Single edits to an antibody Fv against a FeoA-like protein

The target is the ferrous iron transporter FeoA-like domain-containing protein.

Target sequence: MKTLKDVKCGESVKVVKLHGQGAIKRRFMDMGITKGTEVYIRKVAPLGDPVEINVRGYELSLRKEDALMIEVD

Starting Fv, numbered sequentially along each chain: VH: QVQLQESGAELVRPGASVKLSCKASGYSFTSYVMNWVKQRPGQGLEWIGNIFPVNGKINYNQKFKDKATLTVDKSSNTAYIQLSSPTSEDSAVYYCTRAGPRGDYWGQGTTLTVSA VL: DIQLTQSPALMSASPGEKVTMTCSASSSVSNMYWYQQKPRSSPKPWIYLTSNLASGVPARFSGSGSGTSYSLTISSMEAEDAATYYCQQMRYPSWTFGGGTKLELK

Predicted structure:
């Protein structure tokens, strides 16, 4: 299973599935991170946390645990 | 080429609701958030809010929550801003704008004049 | 909300002078974006992702900074650079603009 954490800086991927339940999943959907969404990885810190992304034209910084919940193609 | 074509200048009386449009082309309309920005004569830029065309979700600047209503029509790739009960404070240029990973695209702006 | 404070609000420079203007954020942001605006024109994207020049922007412009402190620099002032410059941040869910720096030709 490939997650958003596994994506290299400078690459774009598409979301396949959101893992998790309840508030976490609703948070991702509210931020526009849904199935089929294109995500561009702008920067990954040396320890893999945080991951800075561009989604739908806005900036978002994700914790490693959040990035692990986002399965990509 | 990404283009944002805004509607023409409007002159309205106080209280007469007005709706401005922004037609997008050159990209997948539902893939990006559309933003609206206000600029009064001689003043700076104010973010009004944004709308997600994919699902209609809106985030407003609290200052504009009771003034502006953002909508989209996905079939025509058009975003709208409607201003309720306009006053002279609403006289400004209104821009639609869409950001992406390599920068922004801006409409040409629509001048709204509210006068008695 | 993240507030952006631009300094100075107004400045002048002669042709050939180095120009530096700053943008301070009330809390840390990932990047800063800059716009150039001339009278009766829409704002034009100028610098994105803190240090990248938008298409058509002269190489004499540069951007730098991190966290809460960002700057726009013109290595050698040209007459066409007289304009108002706005900084902006794009952290979800909302955008914020600075109040602008008006740069005049001396």

All structures and outcomes here come from computational prediction, with nothing measured in a lab.

The first variant changes VH alanine 99 to leucine in CDR-H3, and predicted binding is reduced relative to the starting design. VH Ala99 rests against target Gly57, whereas the leucine variant cannot be placed on the target with confidence. A bulky hydrocarbon side chain may be hard to fit so near the target backbone.

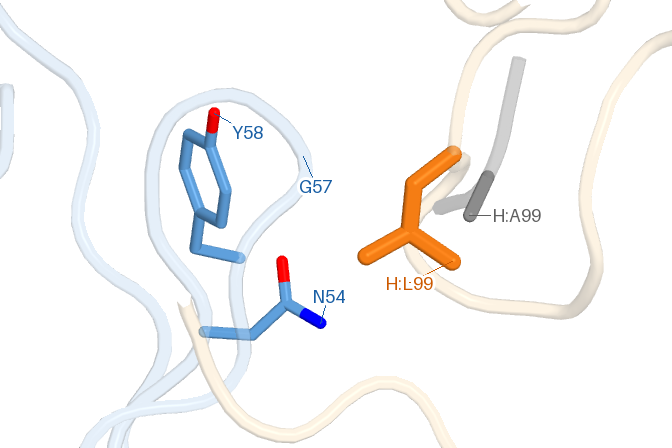
VH alanine 99 to leucine, with the old side chain in gray, the new one in orange, and target Asn54, Gly57 and Tyr58 in blue. Only one of the repeated predictions is pictured each time, with dashes for its possible hydrogen bonds; the discussion ignores those that don't recur across predictions.

Changing VH alanine 99 to asparagine leaves predicted binding about the same. Asparagine keeps the contact with target Gly57 and adds a hydrogen bond to target Asn54, while VH Val33 stops packing against target Arg56. The position evidently accepts a larger polar group, though the gain and loss may cancel. The starting design remains the current lead.

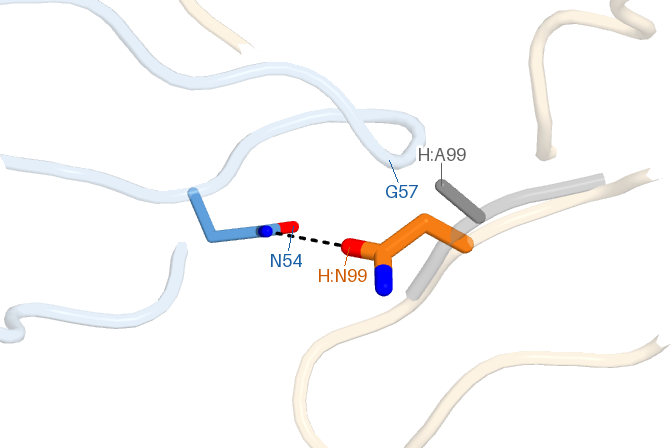
VH alanine 99 to asparagine, with target Asn54 and Gly57.

In CDR-H2, VH valine 54 to proline is expected to hurt. The valine lies against target Arg56, and with proline no reliable complex emerges. Proline restricts the backbone and lacks valine's branched shape, so it may distort the loop or cover the arginine less well.

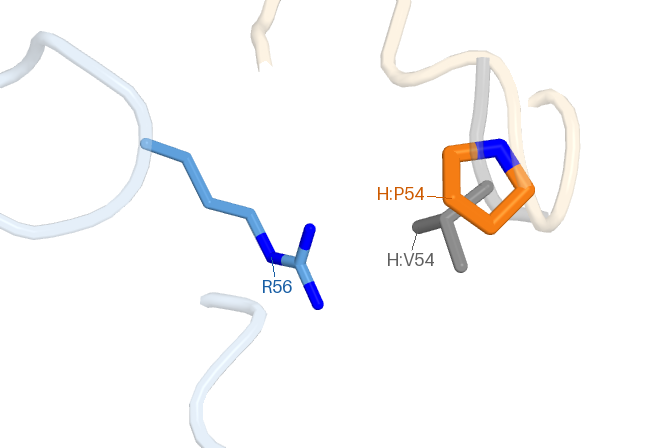
VH valine 54 to proline, overlaid on the earlier design's pose, with target Arg56.

With VL asparagine 31 to arginine in CDR-L1, predicted affinity is essentially unchanged. The asparagine only grazes target Arg42 and Glu59, and its replacement puts a positive charge near the like charge of target Arg42. Elsewhere, the VH Pro101 backbone gains a hydrogen bond to that target arginine, while VL Tyr33 and VL Met90 lose their packing against target Glu59. These shifts may offset one another, and the edit is not kept.

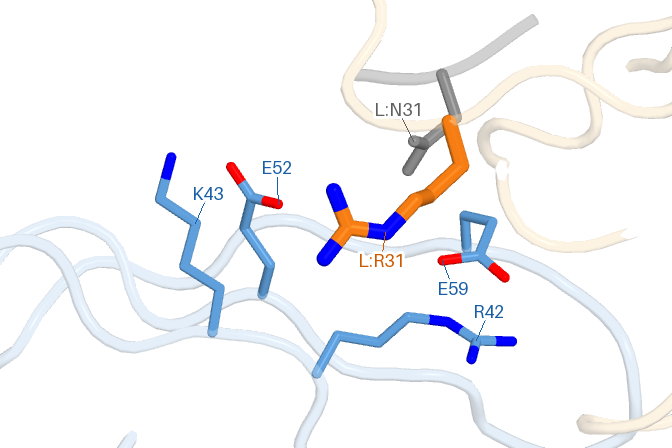
VL asparagine 31 to arginine, with target Arg42, Lys43, Glu52 and Glu59.

The next variant changes VH proline 101 to arginine in CDR-H3, and predicted affinity increases. Proline touches target Tyr40 and Asn54, whereas arginine retains only the tyrosine contact, so the contacts alone do not explain the gain. Possible reasons are a less constrained loop or a favorable positive charge near the strand carrying target Glu38. This variant becomes the current lead.

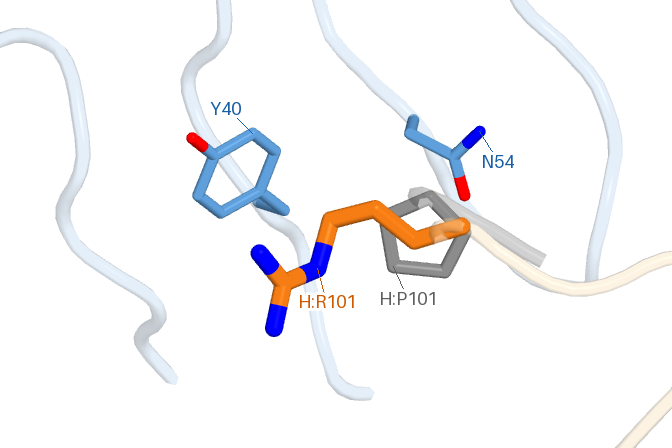
VH proline 101 to arginine, with target Tyr40 and Asn54.

On this new background, VH valine 54 to serine sharply reduces predicted binding. Valine packs against target Arg56, but the serine variant has no dependable placement. Taken with the proline result, this suggests that the site favors a branched nonpolar side chain on an ordinary backbone, which would suit the hydrocarbon portion of an arginine.

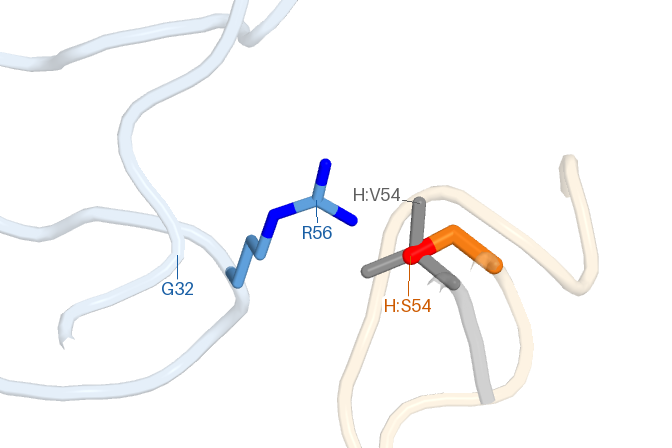
VH valine 54 to serine, with target Gly32 and Arg56.

Also in CDR-H2, VH phenylalanine 52 to tryptophan is expected to hurt greatly. The phenyl ring sits among target Met31, Arg56 and Tyr58, and with tryptophan the arrangement of the complex becomes uncertain. The larger double ring probably crowds this space.

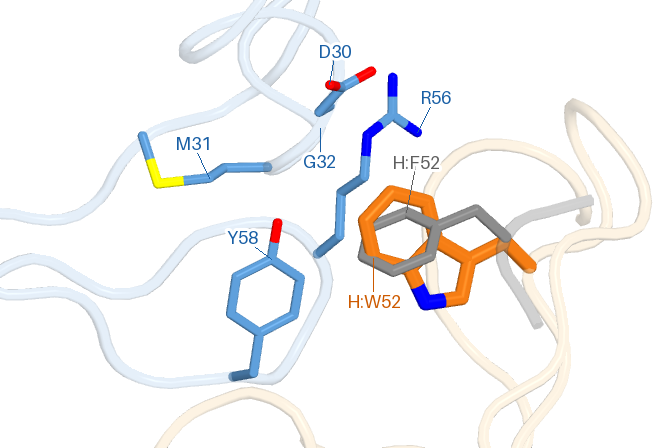
VH phenylalanine 52 to tryptophan, with target Asp30, Met31, Gly32, Arg56 and Tyr58.

Changing VH tyrosine 32 to histidine in CDR-H1 brings a large decrease in predicted affinity. Tyrosine lies against target Arg56, while the histidine variant yields no trustworthy contacts to compare. A six-membered aromatic ring offers arginine a broad, electron-rich face, which the smaller, more polar imidazole may fail to match.

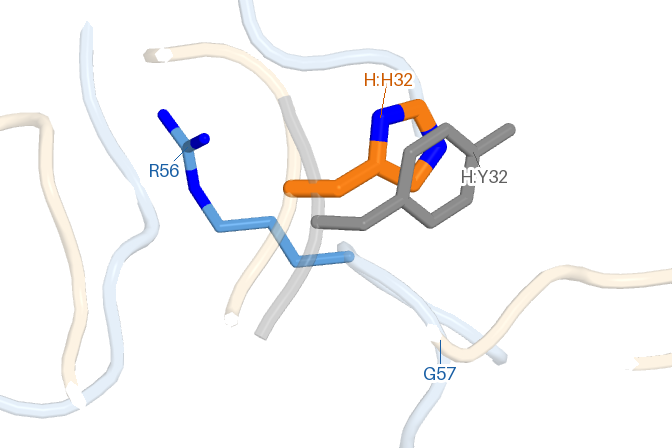
VH tyrosine 32 to histidine, with target Arg56 and Gly57.

For VL tyrosine 92 to aspartate in CDR-L3, predicted binding is strongly reduced. The tyrosine packs against target Met31 and Tyr58, and its backbone hydrogen bonds to that of target Glu59. With aspartate, the Fv is not confidently positioned. A short, charged side chain is likely a poor match for this hydrophobic patch, especially with acidic target residues nearby.

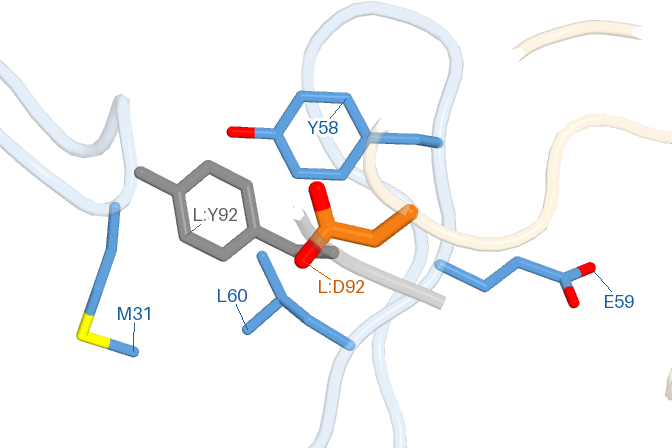
VL tyrosine 92 to aspartate, with target Met31, Tyr58, Glu59 and Leu60.

Changing VH phenylalanine 52 to leucine greatly improves predicted binding. Where phenylalanine touches target Met31, Arg56 and Tyr58, leucine touches only the arginine, and the surrounding contacts rearrange. VH Val33 shifts its packing from target Arg56 to target Gly57, VH Arg101 gains a hydrogen bond to target Ser12, and VL Ser30 meets target Glu52. Target Arg56 also loses its packing with VH Val54 and its hydrogen bond to the VH Thr30 backbone. Given the tryptophan result, a plausible reading is that less bulk here lets the whole Fv settle more favorably. This variant, carrying VH Leu52 and VH Arg101, becomes the current lead.

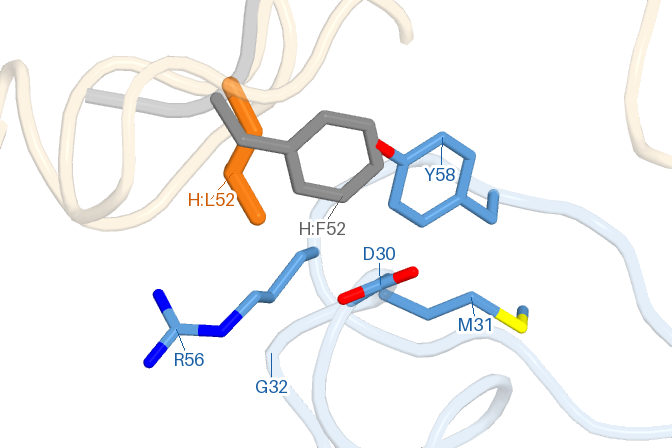
VH phenylalanine 52 to leucine, with target Asp30, Met31, Gly32, Arg56 and Tyr58.

Against this lead, VH tyrosine 32 to phenylalanine makes little difference to predicted affinity. Both rings rest against target Arg56, so the hydroxyl appears dispensable. The contrast with histidine points to the six-membered ring as the useful feature. The current lead keeps its tyrosine.

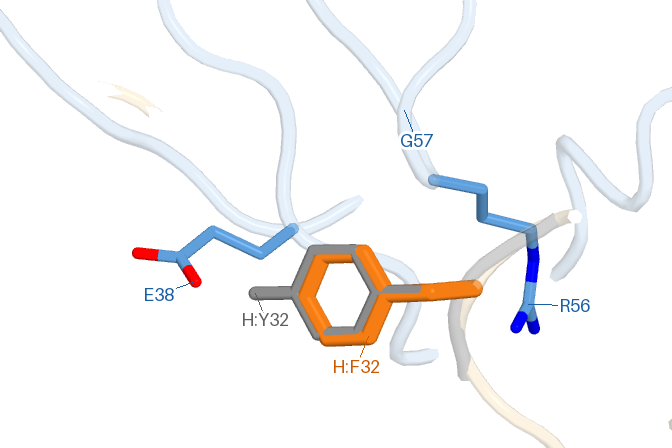
VH tyrosine 32 to phenylalanine, with target Glu38, Arg56 and Gly57.

In CDR-H3, VH glycine 100 to threonine lowers predicted affinity steeply. Neither residue makes a consistent contact with the target. However, VH Arg101 loses its hydrogen bond to target Ser12 and VL Ser30 parts from target Glu52, although VL Met90 gains a backbone hydrogen bond with target Glu59. The effect is probably indirect, since glycine permits loop conformations that a beta-branched residue disfavors.

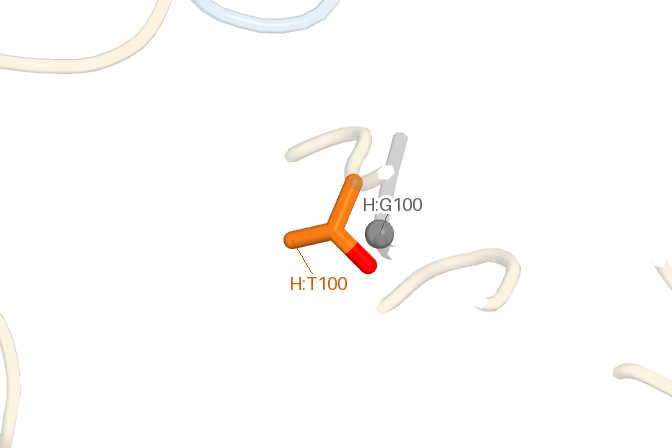
VH glycine 100 to threonine, with no target residue near enough to be drawn.

The neighboring edit, VH alanine 99 to glycine, is expected to hurt. Without the methyl group, contact with target Gly57 becomes marginal, and VL Tyr33 loses its hydrogen bond to target Glu59. Across the variants at this position, the site seems to need a side chain that reaches the target, as alanine and asparagine do, without leucine's nonpolar bulk.

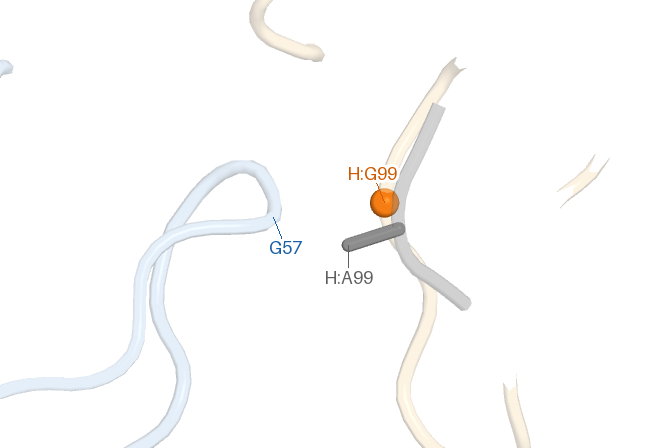
VH alanine 99 to glycine, with target Gly57.

With VH serine 31 to leucine in CDR-H1, predicted binding falls far below that of the current lead. The serine hydrogen bonds to target Arg56 through its backbone, and the leucine variant gives no reliable bound structure. Leucine could in principle make the same bond, so that contact does not explain the loss. Its larger side chain may disturb how the loop sits.

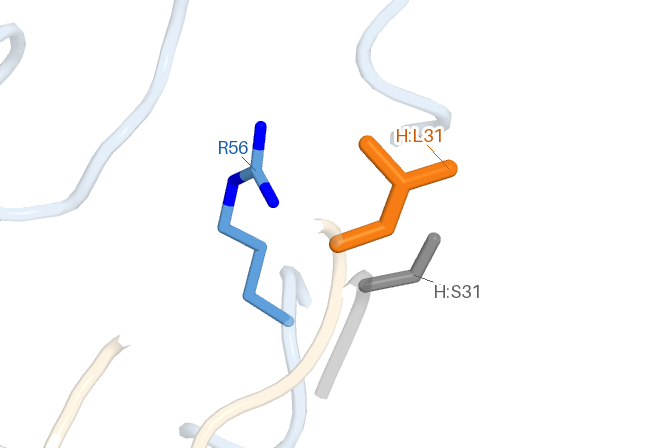
VH serine 31 to leucine, with target Arg56.

Changing VL tyrosine 92 to leucine causes a large drop in predicted affinity. Leucine still touches target Met31, Tyr58 and Leu60, but its backbone now hydrogen bonds to target Arg27 instead of pairing with target Glu59. VL Tyr33 also loses its bond to target Glu59, and VL Ser30 leaves target Glu52, while the VH Arg101 backbone gains a bond to target Arg42. Hydrophobic contact alone thus seems insufficient, and the tyrosine may also hold VL in register with the target strand.

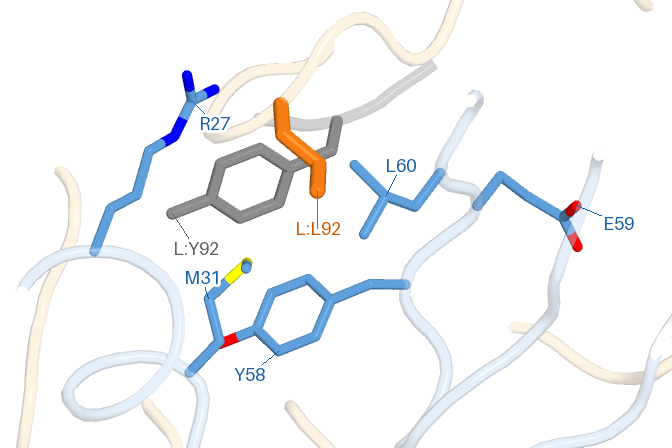
VL tyrosine 92 to leucine, with target Arg27, Met31, Tyr58, Glu59 and Leu60.

The best design overall carries VH proline 101 to arginine and VH phenylalanine 52 to leucine, and its predicted binding is greatly improved over the start, with a confidently modelled interface.

Final Fv: VH: QVQLQESGAELVRPGASVKLSCKASGYSFTSYVMNWVKQRPGQGLEWIGNILPVNGKINYNQKFKDKATLTVDKSSNTAYIQLSSPTSEDSAVYYCTRAGRRGDYWGQGTTLTVSA VL: DIQLTQSPALMSASPGEKVTMTCSASSSVSNMYWYQQKPRSSPKPWIYLTSNLASGVPARFSGSGSGTSYSLTISSMEAEDAATYYCQQMRYPSWTFGGGTKLELK

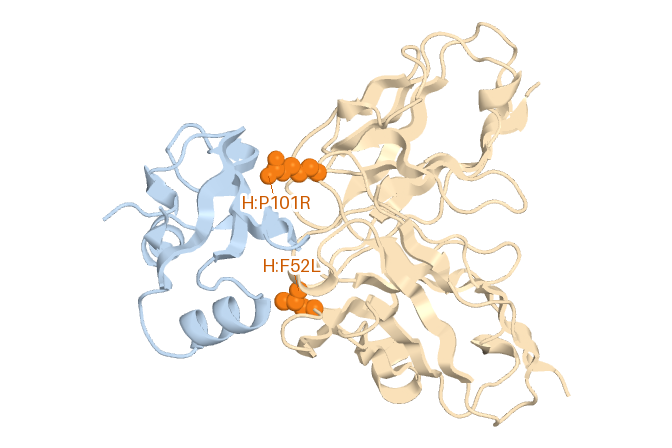
The whole final complex, with the target in pale blue, the Fv in pale orange and side chains that differ from the start as orange spheres.

The predictions favor a binder that fits closely around the target stretch from Arg56 to Leu60. Target Arg56 is held by the backbones of VH Ser31 and Val33, by a tyrosine or phenylalanine ring at VH position 32, and by VH Leu52, which is preferred to the larger aromatics. Alanine or asparagine at VH position 99 covers target Gly57. VL Tyr92 covers target Met31, Tyr58 and Leu60 and pairs with the backbone of target Glu59, a residue that also hydrogen bonds with VL Tyr33.

Around this core, the final model pairs positive side chains with acidic ones. VH Arg101 forms a salt bridge with target Glu38 while contacting target Ser12 and Tyr40, and VH Lys57, untested by any edit, forms another with target Asp30. The predictions also favor keeping glycine at VH position 100 and, as tested before VH Leu52 is introduced, valine at VH position 54. They disfavor leucine at VH position 31, histidine at VH position 32, tryptophan at VH position 52, leucine or glycine at VH position 99, and aspartate or leucine in place of VL Tyr92.